Engineer: The target is PCu(A)C, a copper chaperone from Rhodobacterales.
Target sequence: MKEKILTGALAALLTFGGLSTPVAADSQEILVDDVWARATIGVSRPAAVYFTLRNTGGDAVKLIGFETTIAKRAEAHRLKIDANGISTMEPAGEILLRPGNDLVFEPGGLHIMLMGLQEPLVEGDSIQLDLLFDDGGRMPVNVRVRGIAARGPRN
Starting binder: LRLEADTQVEADVEPGTIDVQVIPVQDGDELRLAIDTYVESPDGDDLFNNLIDLTFDEDDIEPGDVYTVTIPVRFEDGRLSFTYTVRVEPAPQ

In silico complex, binder last:
């Protein structure tokens, strides 16, 4: 008969514990939803990560950086299309999140570029990315890796 | 049916690397074509990354149909223009 499904030890999710003490209140009022990336073929190209941020607090904060062990660098980039249909892509730099606003990272717009991948992104896996804010806050997020032709967080 | 795509590049500067991945996908009753374009400068800097996602209902297309998408891109040192030509072909038996 055919081989059985692998009974691999499920990689234990190391919860660093909810014991971390946040140091800044404003970044604690940021919610993140729909964190996803497309699978890659190999490691030769950067990967893109998408999500939606929502500032539920009363003060603005800045998203100033990103860290992950899966890539050598992580940076925010923005694709713009002008009135003549011409596309440009540029570093987004630090991004202001105003109170009550959503900030959408999606194909054709803002994205987090993961450069120098250490391993391919495989559909069905998760990778960890830390979002860094100007108030000293650090927000770990789990990136769900979708199929190589995915166009959103759920397809 | 199946989709095929060709890519043409016009440039007024010499890019370093251009990599285009064309990924045909059957998505229920739809044919999709995901076209992922990556451009790197001669110095290895990432200049452009973009996904084009085209969706065709099999009932609305026929073999021989051709669709063209043009994406003009501007850099500080010049410009590129990508033209993707998508053709509808009969499936191999």
Nobody has measured binding here: the structures and the effects of every mutation are a prediction model's output.

Engineer: Trial 1 combines Glu30 to Asp, Ala34 to Gln and Tyr38 to Gly, all on the binder's third strand. Is this variant expected to keep, gain or lose binding to the target?

Analyst: It is predicted to lose binding, and by a wide margin, so the starting design stays the incumbent. In that design, Tyr38 lies against the target's Arg45 and Pro46, while Glu30 and Ala34 make only slight contact with Arg151 and Ala149. With all three changed, the model no longer settles on a placement for the binder. A plausible reason is that glycine has no side chain to cover Arg45 and Pro46, but the trial cannot separate the three mutations.

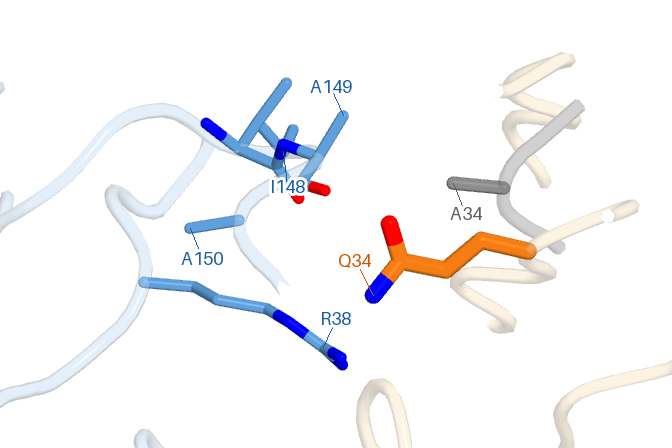
Close-up of Ala34 to Gln, with the old side chain in gray, the new one in orange and the target's Arg38, Ile148, Ala149 and Ala150 in blue. Each close-up shows one of several predicted models, with close polar atoms joined by dashes; the discussion ignores those that don't recur across predictions.

Engineer: Trial 2 takes Ile23 to Leu on strand 2, plus Pro72 to Ala and Val73 to Ala on strand 5. If we swap these in, does the binder hold onto the target any differently?

Analyst: Yes, it is predicted to lose hold, and the incumbent stands. Before the change, Ile23 rests on the target's Ile148, Pro72 touches Gly85 and Ile86 and pairs backbone to backbone with Ser87, and Val73 also sits against Ser87. None of this survives in a pose the model trusts. Alanine is smaller than proline or valine, so thinner coverage along strand 5 may be part of the cause. Which mutation matters most is left open.

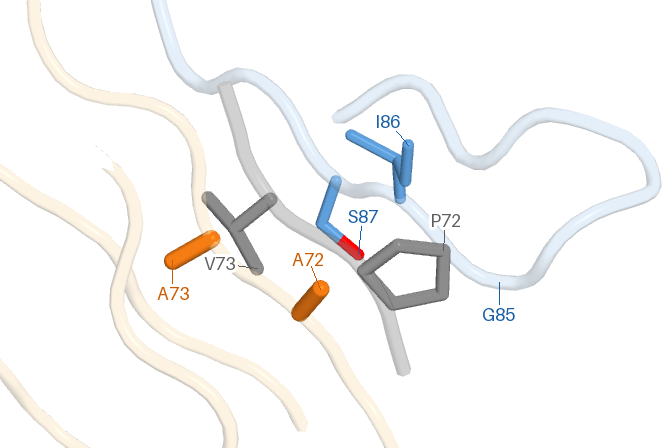
Close-up of Pro72 to Ala and Val73 to Ala, with the target's Gly85, Ile86 and Ser87.

Engineer: Trial 3 puts larger rings on strand 5, Pro72 to Phe and Arg74 to Tyr, and adds Phe48 to Leu on strand 4. Is it correct to say that this variant outperforms the incumbent in binding the target?

Analyst: Incorrect; it is predicted to underperform badly, and the incumbent is unchanged. Phe48 covers the target's Leu79 and Ser87. Pro72 and Arg74 both pair through their backbones with Ser87, and their side chains lie near Ile86. The variant has no reliable placement, so its new contacts cannot be read. The added bulk at 72 and 74 may crowd this edge, though losing the ring at 48 could matter as much.

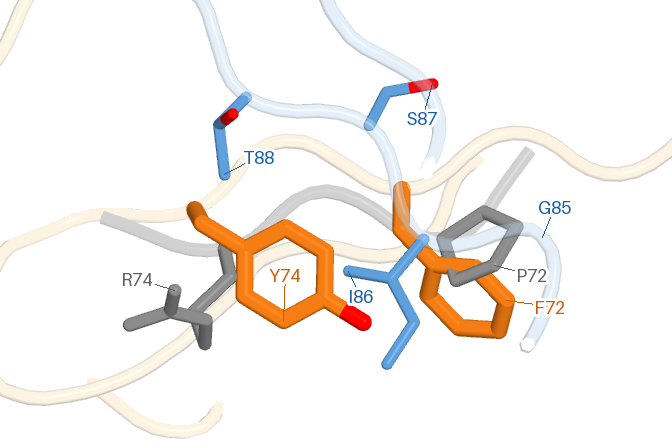
Close-up of Pro72 to Phe and Arg74 to Tyr, the variant laid onto the earlier design's pose, with the target's Gly85, Ile86, Ser87 and Thr88.

Engineer: Trial 4 is a single mutation, Gln8 to Glu on strand 1. How would binding to the target shift if the binder took it on?

Analyst: It would probably not shift, so the incumbent is kept. Neither Gln8 nor Glu8 has a lasting contact with the target. The mutation adds a negative charge, but apparently too far from the interface to matter.

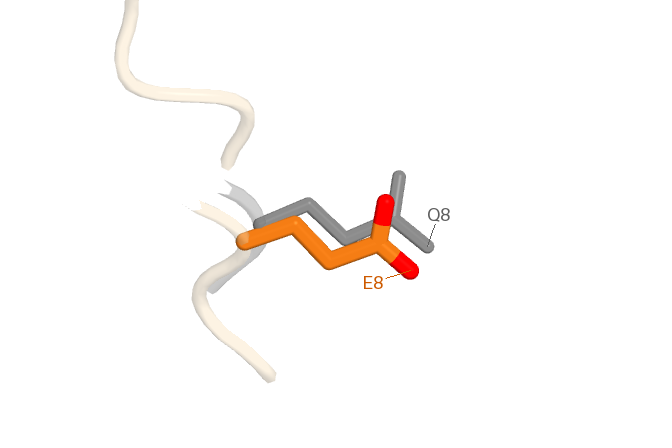
Close-up of Gln8 to Glu, where no target residue is close enough to be drawn.

Engineer: Trial 5 pairs Arg32 to Ile on strand 3 with Phe48 to Ser on strand 4. What is the verdict: a help, a hindrance, or neither for binding the target?

Analyst: A hindrance, by the prediction, and the incumbent remains. Arg32's side chain hydrogen-bonds to the backbone of the target's Ala149 and lies along Arg151, despite the like charges. Phe48 again covers Leu79 and Ser87. The double variant loses its dependable pose. Isoleucine's side chain cannot form a hydrogen bond, which may be one cost; the smaller, polar serine may be another, and the two are not separated.

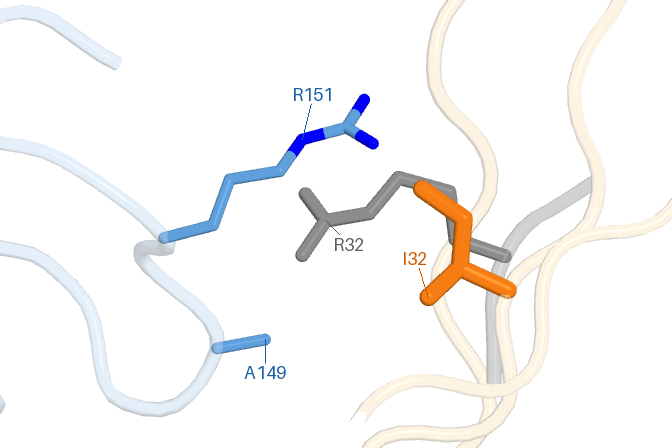
Close-up of Arg32 to Ile, the variant laid onto the earlier design's pose, with the target's Ala149 and Arg151.

Engineer: Trial 6 brings in Ala34 to Trp on strand 3, Asp53 to Gln on strand 4 and Val73 to Tyr on strand 5. Would you expect these to help the binder engage the target?

Analyst: No, they should hinder engagement, and the predicted loss is large. The incumbent holds. Asp53 forms a salt bridge with the target's Arg151, Val73 sits against Ser87, and Ala34 just reaches Ala149. In the variant, the model finds no placement it can stand behind. Glutamine is uncharged, so it cannot replace that salt bridge, a likely contributor alongside the two much bulkier side chains.

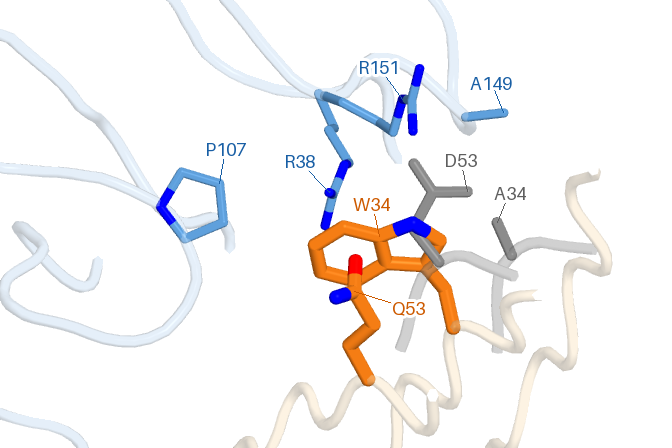
Close-up of Ala34 to Trp and Asp53 to Gln, with the target's Arg38, Pro107, Ala149 and Arg151.

Engineer: Trial 7 changes only Phe75 to Met, near the end of strand 5. Is the variant expected to keep, gain or lose binding?

Analyst: It is predicted to gain binding, so Met75 is carried forward in a new incumbent. Neither side chain has a steady contact with the target. Elsewhere, Phe48 now also reaches the target's Thr88, while Val73 drops its contact with Ser87. Those small exchanges do not really explain the improvement. Because the mutation stands alone, the gain does belong to it, whatever the cause.

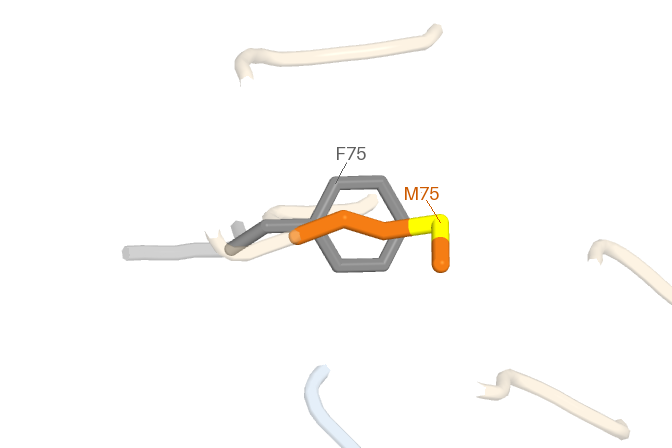
Close-up of Phe75 to Met, where no target residue is close enough to be drawn.

Engineer: Trial 8 changes two neighbors on strand 4, Asn49 to His and Asn50 to Asp. If we swap them in, does the binder hold onto the target any differently?

Analyst: Yes, it is predicted to lose hold, so the incumbent stays. The contacts alone would not suggest it: His49 touches the target's Met89 and Met113 where Asn49 touches only Met89, and Asp50 lies more fully against Leu79 than Asn50 does. One possible reason is that a charged aspartate is a poor match for nonpolar Leu79, but the pair was changed together.

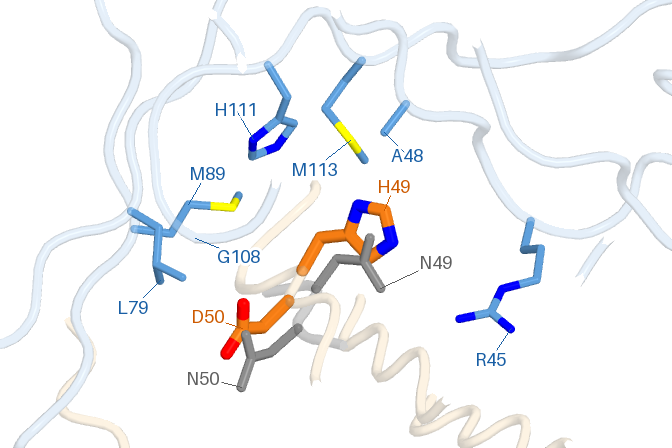
Close-up of Asn49 to His and Asn50 to Asp, with the target's Arg45, Ala48, Leu79, Met89, Gly108, His111 and Met113.

Engineer: Trial 9 keeps Asn50 and tries Leu47 to Val, Asn49 to His and Leu51 to Ile, all on strand 4. Is it correct to say that this variant outperforms the incumbent?

Analyst: Incorrect; predicted performance is on par, and the incumbent is retained. Val47 settles on the target's Met89 and Met113, which Leu47 only grazes along with Met115. His49 again touches both methionines, and Ile51 keeps Leu51's contact with Arg38. The nonpolar swaps at 47 and 51 preserve the chemistry there, which probably explains the small effect.

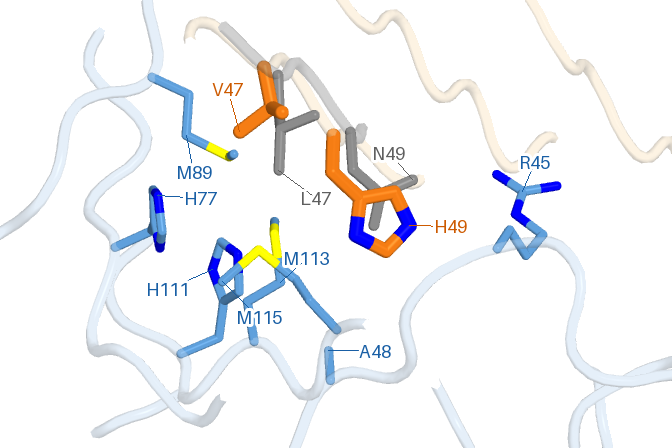
Close-up of Asn49 to His and Leu47 to Val, with the target's Arg45, Ala48, His77, Met89, His111, Met113 and Met115.

Engineer: Trial 10 joins Asp19 to Ser on strand 2 with Leu51 to Ile on strand 4. How would binding shift?

Analyst: It would probably not shift, and the incumbent stays. Asp19 has a salt bridge with the target's Arg45; Ser19 replaces it with hydrogen bonds to the same arginine, one of them from its backbone. Ile51 still touches Arg38. Asp46 gains contact with His77, but Tyr38 loses its contact with Arg45. Since Asp36 still offers Arg45 a negative partner, the charge at 19 may be dispensable.

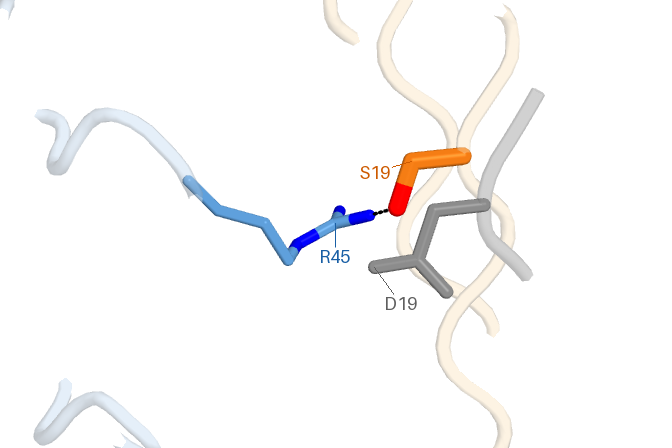
Close-up of Asp19 to Ser, with the target's Arg45.

Engineer: Trial 11 combines Asn49 to His and Leu51 to Met on strand 4 with Ile71 to Asn on strand 5. A help, a hindrance, or neither?

Analyst: A help, by the prediction. All three mutations join Met75 in the new incumbent. His49 touches the target's Met89, as Asn49 did, and Asn71 has the same faint contact with Ser87 as Ile71. The visible change is at 51, where methionine keeps Arg38 and adds Ala149. Its long, nonpolar side chain suits that alanine, so Met51 may contribute, but the gain belongs to the set.

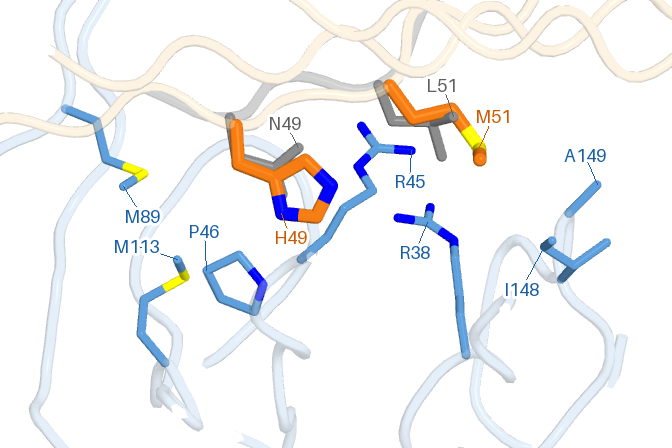
Close-up of Asn49 to His and Leu51 to Met, with the target's Arg38, Arg45, Pro46, Met89, Met113, Ile148 and Ala149.

Engineer: Trial 12 takes Tyr38 to Val on strand 3, Phe48 to Arg on strand 4 and Pro72 to His on strand 5. Would you expect this to help the binder engage the target?

Analyst: No, it should hinder engagement, with a large predicted loss. The incumbent stands. Tyr38 lies on the target's Arg45 and Pro46, Phe48 on Leu79 and Ser87, and Pro72 touches Ile86 while its backbone pairs with Ser87. The model can no longer place the binder with confidence. Valine and arginine both lack the aromatic rings they replace, a likely part of the problem, though His72 may add to it.

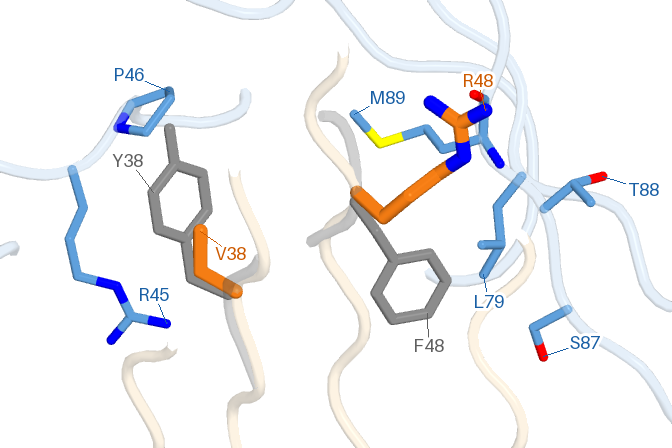
Close-up of Phe48 to Arg and Tyr38 to Val, the variant laid onto the earlier design's pose, with the target's Arg45, Pro46, Leu79, Ser87, Thr88 and Met89.

Engineer: Trial 13 returns to Gln8 to Glu on strand 1 and adds Leu47 to Val on strand 4. Is the variant expected to keep, gain or lose binding?

Analyst: It is predicted to keep it, with no clear change, so the incumbent is kept too. Position 8 remains clear of the target. Val47 sits against the target's Met113, where Leu47 only skims Met89, Met113 and Met115. Both side chains are nonpolar, which probably makes them near equivalents beside these methionines.

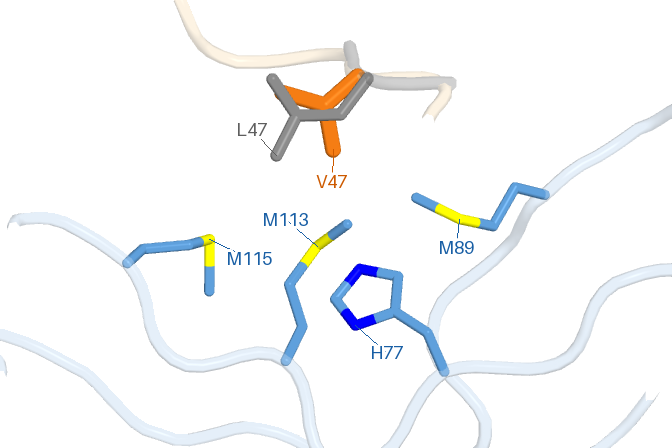
Close-up of Leu47 to Val, with the target's His77, Met89, Met113 and Met115.

Engineer: Trial 14 is Ile23 to Trp alone, on strand 2. If we swap it in, does the binder hold on any differently?

Analyst: Yes, it is predicted to lose hold, and the incumbent remains. Ile23 rests on the target's Ile148. Trp23 keeps that contact and adds Ile41, while Arg32 moves against Ala149. On paper the interface looks fuller, so the contacts do not explain the loss. It does belong to this mutation, since nothing else was changed.

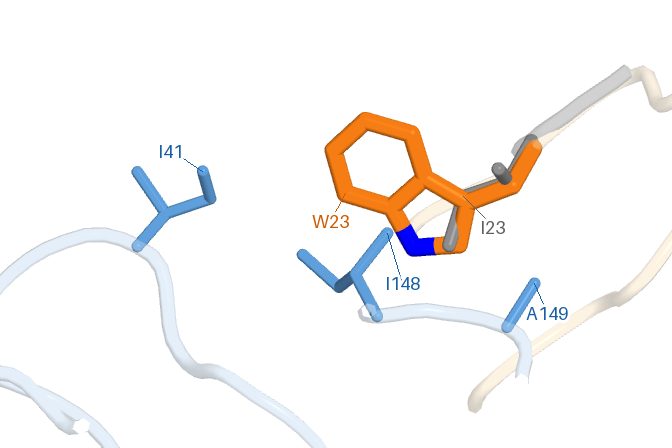
Close-up of Ile23 to Trp, with the target's Ile41, Ile148 and Ala149.

Engineer: Trial 15 changes three residues around the target's Arg45: Asp19 to Thr on strand 2, with Asp36 to Met and Tyr38 to Arg on strand 3. Does this variant outperform the incumbent?

Analyst: Incorrect; it is predicted to underperform by a large margin, and the incumbent holds. Asp19 and Asp36 both form salt bridges with Arg45, and Tyr38 lies across Arg45 and Pro46. The variant removes both negative charges and adds a positive one, so repulsion from Arg45 is a likely reason that no trustworthy pose remains. The share of each mutation is unknown.

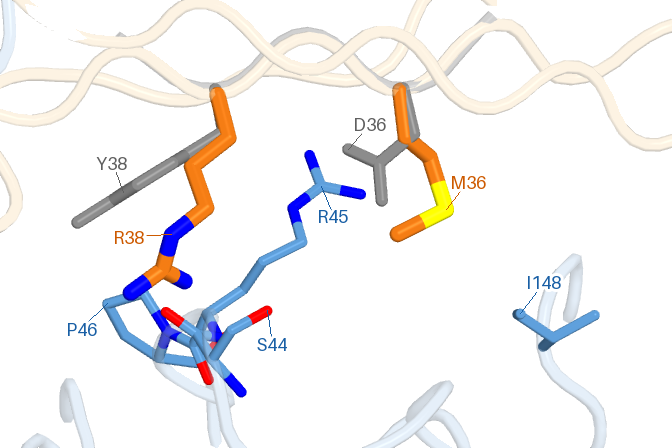
Close-up of Asp36 to Met and Tyr38 to Arg, the variant laid onto the earlier design's pose, with the target's Ser44, Arg45, Pro46 and Ile148.

Engineer: Trial 16 pairs Asp19 to Ser on strand 2 with Ala34 to Leu on strand 3. How would binding shift?

Analyst: It would probably strengthen, so both mutations are carried into a new incumbent. Ser19 again trades the salt bridge with the target's Arg45 for hydrogen bonds, while Asp36 keeps its own. Leu34 lies firmly on Ala149, which Ala34 only brushes, and Val25 joins it there. Leucine's larger nonpolar side chain is a plausible source of the gain, though the two mutations came together. There are losses too: Gln21's hydrogen bond to Arg45 and Met51's contact with Ala149.

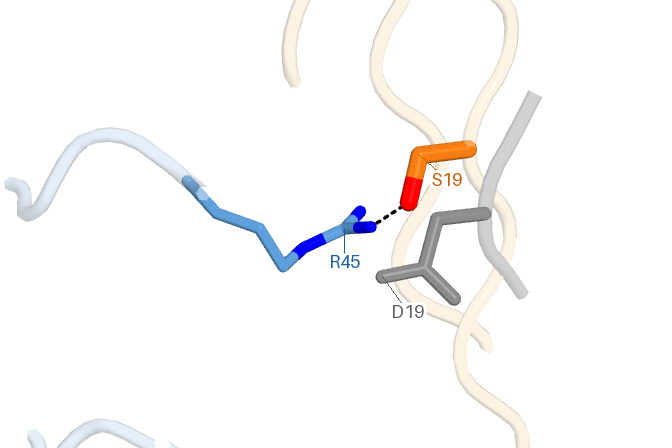
Close-up of Asp19 to Ser, with the target's Arg45.

Engineer: Which design is the best overall, and how does it compare with the start?

Analyst: The Trial 16 variant is. It carries Asp19 to Ser, Ala34 to Leu, Asn49 to His, Leu51 to Met, Ile71 to Asn and Phe75 to Met. It is predicted to bind far better than the starting design, and the model places it with confidence.
Final binder: LRLEADTQVEADVEPGTISVQVIPVQDGDELRLLIDTYVESPDGDDLFHNMIDLTFDEDDIEPGDVYTVTNPVRMEDGRLSFTYTVRVEPAPQ

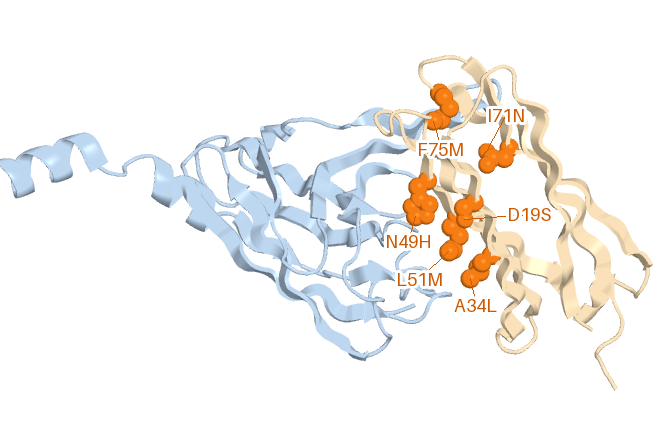
The whole final complex, with the target in pale blue, the binder in pale orange and the side chains that differ from the start as orange spheres.

Engineer: What does this target want from a binder?

Analyst: The predictions favor matching each part of the site with its own chemistry.

The target's Arg45 wants a negative partner and a flat neighbor. Asp36 and Tyr38 fill those roles, and every variant that changes either one fares much worse, always alongside other mutations. Position 19 is more forgiving: serine is accepted while Asp36 remains. At Arg151, Asp53 supplies the charge and Thr55 a hydrogen bond, while Arg32 reaches the backbone of Ala149.

Around Ile41, Ile148 and Ala149, the site favors nonpolar side chains of moderate size. Ile23 is better kept than swapped for tryptophan. At 34, leucine appears in a winning pair, whereas glutamine and tryptophan appear only in losing sets.

Near Met89, Met113 and Met115, leucine or valine at 47 does about equally well, and His49 is compatible with a gain. Met51 suits the spot beside Arg38. Phe48 covers Leu79 and Ser87, and leucine, serine and arginine there all belong to losing combinations. Asn50 is safer left uncharged, though that rests on one paired trial.

Along Ile86 and Ser87, Pro72 and Arg74 are best left alone, since their backbones pair with Ser87 and every set that alters them loses.

So the things to avoid are stripping the negative charge facing Arg45, placing positive charge beside it, and trading away the aromatic rings at 38 and 48. Away from the interface, Gln8 to Glu changes little, yet Phe75 to Met helps without an evident reason, so distant positions still deserve testing.